# Antibody replacements against Gar1

The site on Gar1, an H/ACA RNA-protein complex protein from Thermoprotei, mixes aliphatic and aromatic side chains on strands with charged residues of both signs. An antibody Fv must cover the nonpolar surface while compensating the charges it shields from water. All structures and binding effects here are computed rather than measured, and may be mistaken.

Target: MRRLGYFIHRSSTGKLVVKLVSPRPPKIGVRVLNSKGRVVGRVIDVIGPVRSPYAIIKPTLSGVKLREYEELYLK

Starting Fv: VH: QVQLVQSGSELKKPGASVKVSCKASEYTFTDRDINWVKQAPGQGFEWMGWIRTDTGKPTYAQGFTGRFVFSLDTSVSTAYLQISSLKAEDTATYYCANRKNGRLNYWGQGTTVTVSS VL: DVVMTQTPPSLPVNPGEPASISCRSSQSHYPGLSKLFLHWYLQKPGQSPQLLIYKASNRASGVPDRFSGSGSGTDFTLKISWVEAEDVGVYFCSQPEPPKFTFGGGTKLEIK

This is the structural model for those sequences.
């Protein structure tokens, strides 16, 4: 699994906000995994300045529980 | 009521070491990271870094990567700050605070370390 | 790195008068995210800090409704509709760039 970033917060609309750890942004639509390889959602947007980018994740319908600052992954 | 209770204030000589404790209660200790913040006399706050309470992995802010060590004892829901080779500029009040929802919700009462020859 | 600039550094007021404190960030976050990260703390004399306002405009539990926060982008304001003696202390804004925390220099509110 490749590192995506850290889970920061759930938005008021229920989206997951993730601080990216790489300057290379993820592709829209890719699946996002927790450390156990379980799918937690898909990337729907990448926002913020180039130096401090964030990904917006649509969570799965099951709503996997996430710890604040839990590390998330791709693939 | 979430509580973070710190150890008592200490008077130390230059070159000594100090270990500040921060005991958490009224929440699951491993759910929230512990941040350490320095407040020198008459000054604002300087974030020293944080420790993940679920893994024990510390992260230090620039300027705090040498003589400063964060650690945990999860069996007693306690975080520690150790400062070695104390210098006069280490004289400050040190706070622990837990992080929830991206902010420092609850702060300990502070531990004043005075380094004096 | 983000620098938080607070003005004024000292704010003497008479009881019953309004007060206004400004916090400006050196770096603009995406507008929806900038409010998410902006928080205000109060340190009363001899006490540890307490959360006062979170996400720019939400009062923490137990905070009177005479406290309000507003702003977006790089400019944020804390207002007190009328100052009471218990409001004395140092007010700090914070806008962390996760996982880091950056604090403003503080505003000391005093009774004239």

Numbering is sequential along each chain. HC and LC mark the binder's heavy and light chains, and residues without either label belong to Gar1. The baseline is the best design so far.

## 1. LC Leu36Tyr/Phe37Trp

The predicted call for LC Leu36Tyr/Phe37Trp is essentially unchanged binding. In CDR-L1, LC Leu36 rests against His9, whereas tyrosine finds no steady partner. LC Phe37 contacts Ile8 and Tyr54, and tryptophan keeps only Ile8. The larger side chains add no packing, and the starting design remains the baseline.

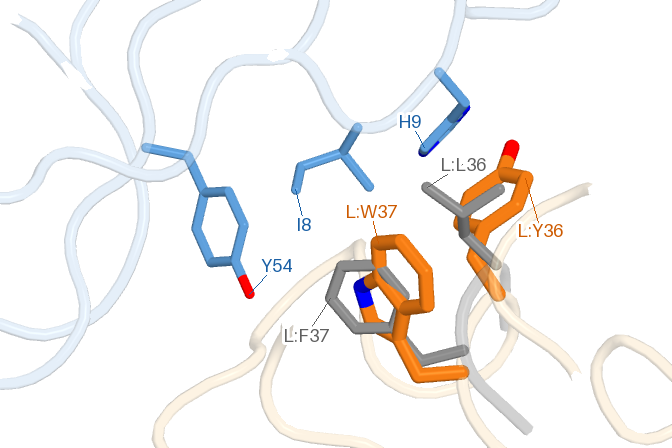
LC Leu36Tyr/Phe37Trp near Ile8, His9 and Tyr54, with old side chains gray, new ones orange and target residues blue. Here and below, any dashes link polar atoms that lie close in one sampled model; the discussion ignores those that don't recur across predictions.

## 2. HC Lys100Tyr

Consider HC Lys100Tyr, which is expected to leave binding about the same. Lysine and tyrosine both merely graze Glu68 from CDR-H3, suggesting that the positive charge here contributes little. The baseline stands.

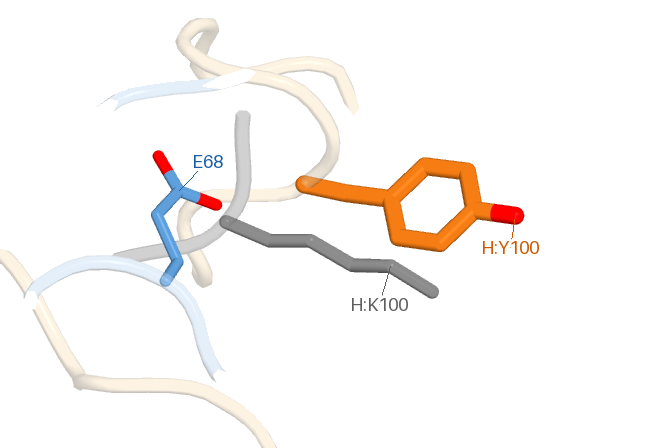
HC Lys100Tyr beside Glu68.

## 3. LC Pro96Leu

With LC Pro96Leu in place, the candidate is predicted to outbind the baseline. This CDR-L3 proline has no steady target contact, while leucine brushes Tyr69. Elsewhere, HC Arg99 gains a salt bridge to Glu68 and LC Glu97 loses one to Lys19. Removing proline's backbone constraint may let the loops settle differently. The replacement is carried forward.

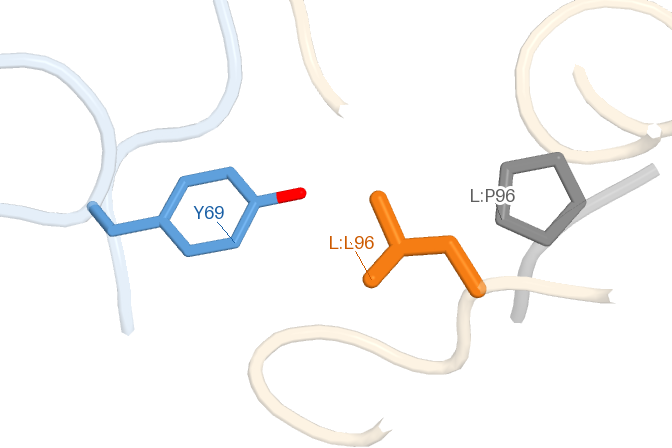
LC Pro96Leu beside Tyr69.

## 4. HC Asp54Glu

HC Asp54Glu weakens modelled affinity. Either acid at this CDR-H2 position lies against Arg67 and forms a salt bridge with it. However, HC Arg99 loses its packing with Tyr69, and HC Asn101 its backbone hydrogen bond to Glu68. The extra methylene may preserve the charge pair at the cost of displacing nearby contacts. Aspartate stays.

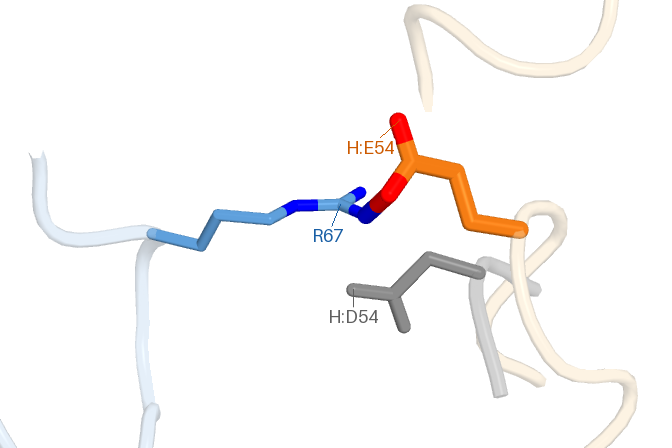
HC Asp54Glu beside Arg67.

## 5. HC Lys100Arg/LC Pro99Leu

Incorporating HC Lys100Arg/LC Pro99Leu is expected to reduce affinity. Arginine, like lysine, only skims Glu68. In CDR-L3, leucine keeps proline's contact with Tyr69 and adds Tyr6. These contacts do not explain the decline, and neither replacement is kept.

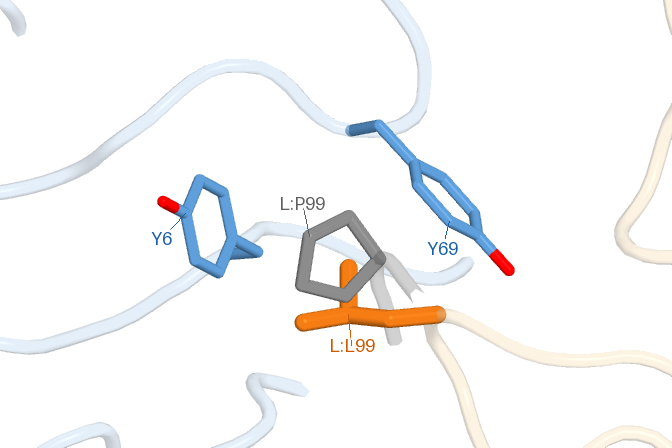
LC Pro99Leu near Tyr6 and Tyr69.

## 6. LC Leu33Val/Pro98Leu

According to the prediction, LC Leu33Val/Pro98Leu makes the binder far worse at holding Gar1. In the baseline, LC Leu33 in CDR-L1 covers Ile47 and Tyr54, and LC Pro98 in CDR-L3 meets Ile8 and Lys19. The candidate cannot be placed reliably on the target, so its contacts are unknown. Reshaping both packing residues may spoil the fit, and the pair is dropped.

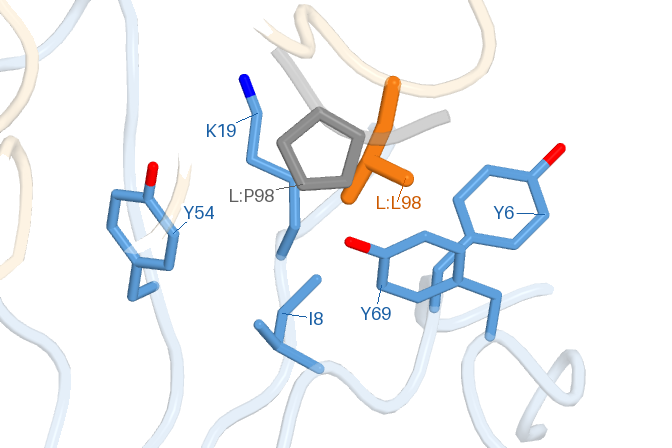
LC Pro98Leu with Tyr6, Ile8, Lys19, Tyr54 and Tyr69.

## 7. HC Asp33Trp

For HC Asp33Trp, the predicted call is reduced binding. The CDR-H1 aspartate forms a salt bridge with Arg67, whereas tryptophan spreads across Arg67, Glu68 and Tyr69. The hydrogen bond from HC Thr53 to Arg67 also disappears. Broader packing apparently cannot repay the loss of the arginine's polar partners, and aspartate stays.

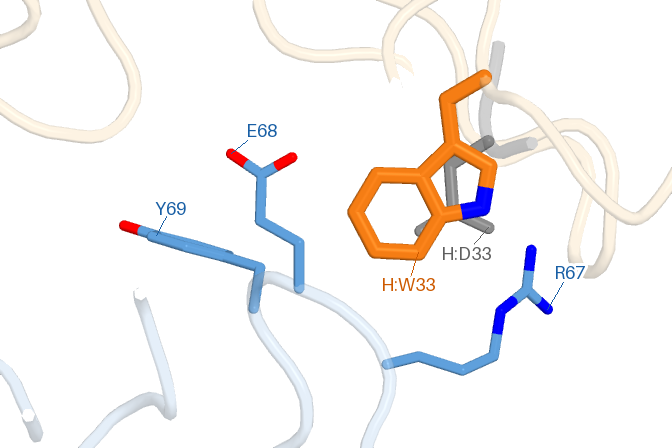
HC Asp33Trp near Arg67, Glu68 and Tyr69.

## 8. LC Tyr30Phe/Pro98Glu

Consider LC Tyr30Phe/Pro98Glu, which worsens computed binding. In CDR-L1, phenylalanine keeps tyrosine's contacts with Ile47 and Gly48. Glutamate retains proline's contacts with Ile8 and Lys19 and adds packing and a hydrogen bond to Tyr69, but LC Pro99 loses that ring. Placing a carboxylate against nonpolar surface or loosening the loop could be costly, though the lost hydroxyl may also matter. The baseline stands.

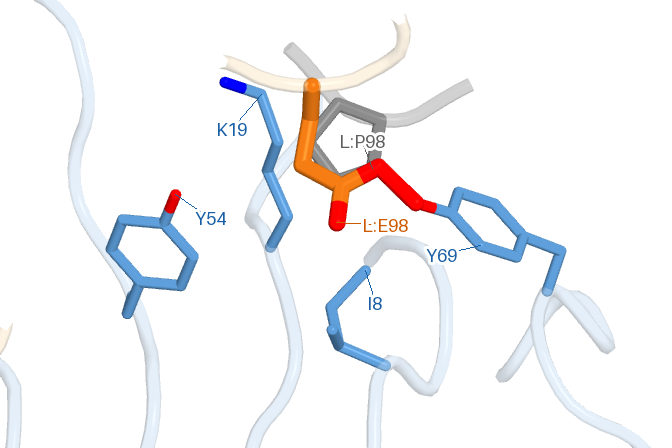
LC Pro98Glu among Ile8, Lys19, Tyr54 and Tyr69.

## 9. HC Thr30Ser/LC Leu96Ile

With HC Thr30Ser/LC Leu96Ile, the candidate is predicted to underperform the baseline. The backbone hydrogen bond from HC Thr30 in CDR-H1 to Arg67 gives way to a faint contact. LC Ile96 sits more firmly against Tyr69 than leucine does, while LC Pro99 loses its contact there. Either replacement could be responsible, and neither is kept.

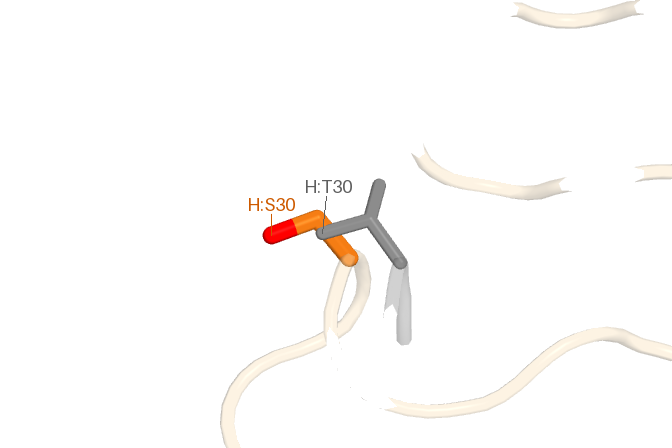
HC Thr30Ser, with no target residue near enough to be drawn.

## 10. HC Lys100Asp

HC Lys100Asp improves modelled affinity. Lysine grazes Glu68, and aspartate puts a like charge near it, which alone should be unfavorable. Elsewhere, HC Arg99 trades its Glu68 salt bridge for a hydrogen bond to Tyr69, and HC Asn101 hydrogen-bonds to the Arg10 backbone. LC Leu33 gains Gly48 while LC Tyr30 loses Ile47.

Since tyrosine here makes little difference, removing the positive charge seems insufficient. Aspartate may instead favor another arrangement of CDR-H3. This candidate becomes the baseline.

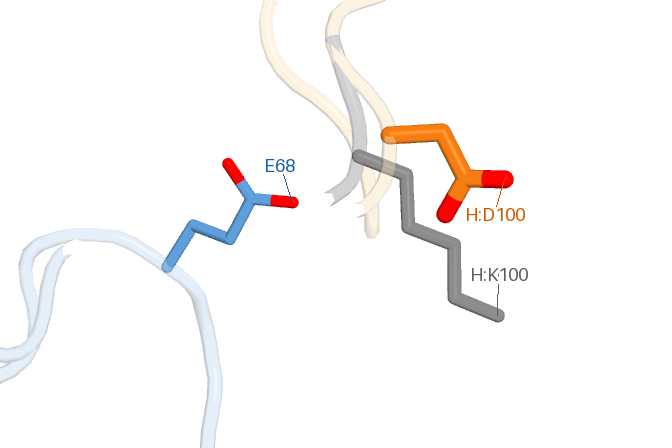
HC Lys100Asp beside Glu68, with the old binder overlaid on the new pose.

## 11. HC Asp54Glu

Incorporating HC Asp54Glu into this baseline is expected to reduce affinity sharply. The packing and salt bridge with Arg67 again survive. HC Arg99 leaves Tyr69 for Glu68, and HC Asn101 loses Arg10. A decline in both backgrounds suggests that the acid's length matters even when its charge is conserved. Aspartate stays.

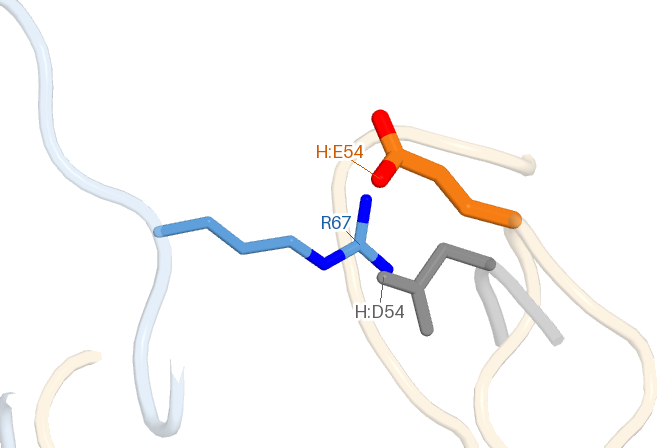
HC Asp54Glu next to Arg67.

## 12. HC Arg52Lys

According to the prediction, HC Arg52Lys leaves the binder far worse at holding Gar1. This CDR-H2 arginine sits near the like-charged Arg67, but also packs against Tyr69 and hydrogen-bonds to its backbone. Lysine keeps only the unfavorable charge proximity, and HC Arg99 loses Tyr69 too. The flat guanidinium group probably offers packing and bonding geometry that an amine cannot. Arginine stays.

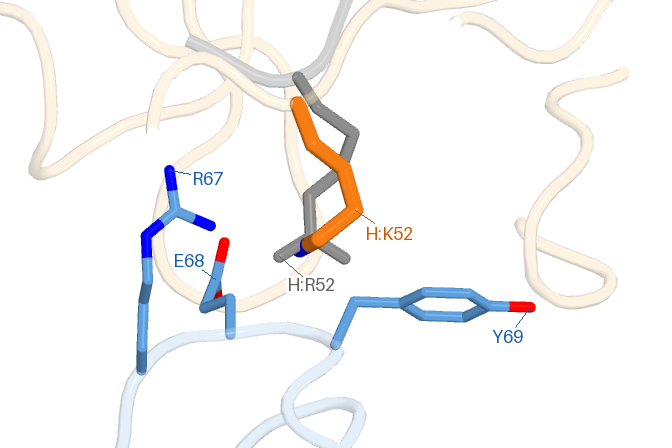
HC Arg52Lys near Arg67, Glu68 and Tyr69.

## 13. LC Leu36Ile/Leu96Ile

The predicted call for LC Leu36Ile/Leu96Ile is much weaker binding. LC Leu36 contacts Ser11 and Val17 in this baseline, while isoleucine meets His9 and Val17. LC Ile96 loses leucine's light contacts with Ile8, His9 and Tyr69, and the CDR-H3 hydrogen bonds to Tyr69 and Arg10 disappear. Branching next to the backbone may suit these loops poorly, but neither replacement is tested alone. Both are dropped.

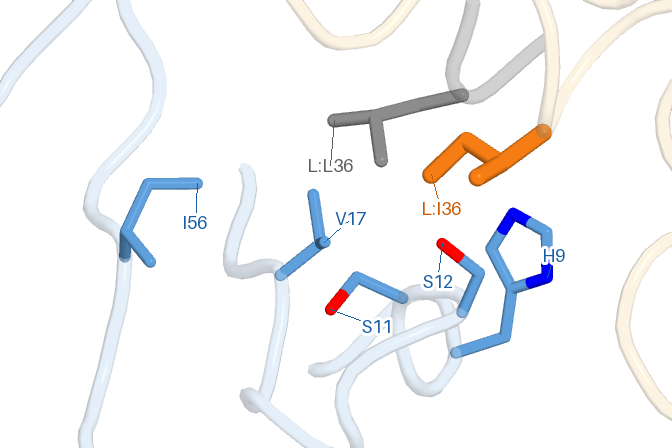
LC Leu36Ile with His9, Ser11, Ser12, Val17 and Ile56.

## 14. HC Asp33Leu/LC Asn58Pro

Consider HC Asp33Leu/LC Asn58Pro, which greatly worsens computed binding. Leucine gives up the Arg67 salt bridge and only brushes Glu68, while proline in CDR-L2 loses a faint contact with Ser12. As with HC Asp33Trp, HC Thr53 also loses Arg67. The missing carboxylate is therefore a likely cause, although proline may contribute. The baseline stands.

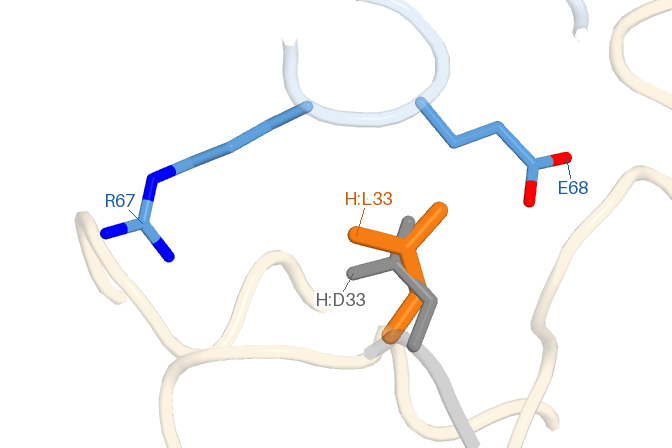
HC Asp33Leu near Arg67 and Glu68.

## 15. HC Asn105Gln/LC Lys100Leu

With HC Asn105Gln/LC Lys100Leu in place, the candidate is predicted to outbind the baseline. These CDR-H3 and CDR-L3 positions have no steady target contact before or after, yet the pose shifts. HC Lys57 gains a salt bridge to Glu71, and HC Arg99 engages both the charge and the backbone of Glu68. HC Asp100 no longer sits near Glu68, while the CDR-H3 hydrogen bonds to Tyr69 and Arg10 are lost. The benefit appears indirect and cannot be assigned to either replacement. Both are kept.

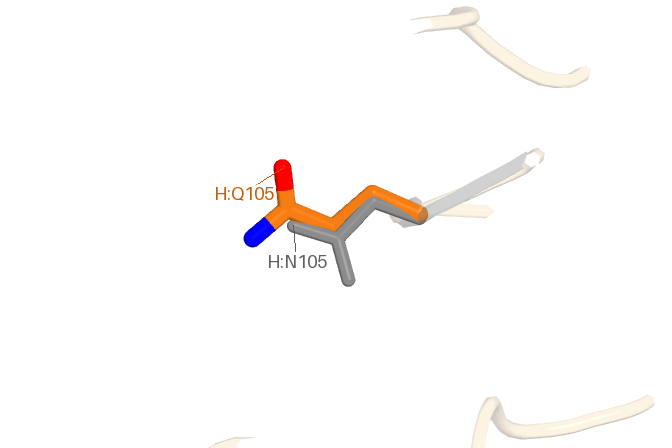
HC Asn105Gln, with the old binder overlaid on the new pose and no target residue near enough to be drawn.

## The resulting design

Candidate 15 is the best overall, carrying HC Lys100Asp/Asn105Gln and LC Pro96Leu/Lys100Leu. Its predicted binding is far better than the starting design's, and its interface is modelled with confidence.

Final Fv: VH: QVQLVQSGSELKKPGASVKVSCKASEYTFTDRDINWVKQAPGQGFEWMGWIRTDTGKPTYAQGFTGRFVFSLDTSVSTAYLQISSLKAEDTATYYCANRDNGRLQYWGQGTTVTVSS VL: DVVMTQTPPSLPVNPGEPASISCRSSQSHYPGLSKLFLHWYLQKPGQSPQLLIYKASNRASGVPDRFSGSGSGTDFTLKISWVEAEDVGVYFCSQLEPPLFTFGGGTKLEIK

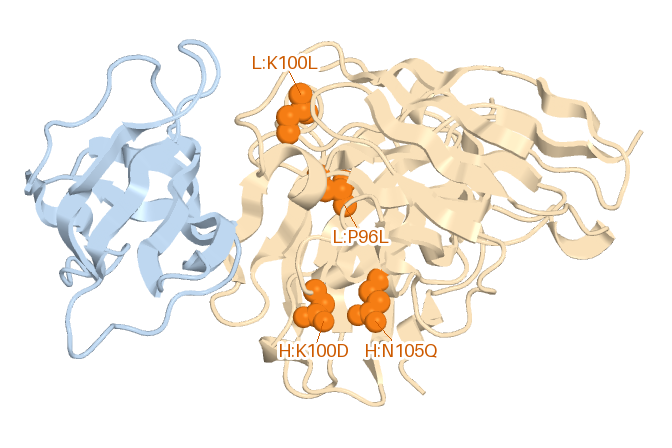
The final complex, with Gar1 pale blue, the binder pale orange and side chains that differ from the start as orange spheres.

## What Gar1 wants from a binder

The predictions favor short acids at HC Asp33 and HC Asp54 around Arg67, supported by hydrogen bonds from HC Thr53 and the HC Thr30 backbone. Nearby, HC Arg52 is preferred to lysine. HC Arg99 and HC Lys57 supply positive partners for Glu68 and Glu71, and the CDR-H3 backbone also bonds to Glu68.

On the strands, the favored design relies mainly on nonpolar packing. LC Tyr30, LC Leu33, LC Leu36 and LC Phe37 together cover Ile47, Tyr54, Val17, His9 and Ile8. LC Pro98 and LC Pro99 between them meet Tyr6, Ile8 and Tyr69, while LC Glu97 pairs with Lys19.

The predicted gains come from CDR-H3 and CDR-L3 positions with little initial target contact. The predictions argue against lengthening or removing the acids around Arg67. More tentatively, because the evidence comes from paired replacements, they also disfavor replacing LC Pro98 or LC Pro99, or exchanging LC Leu96 for isoleucine.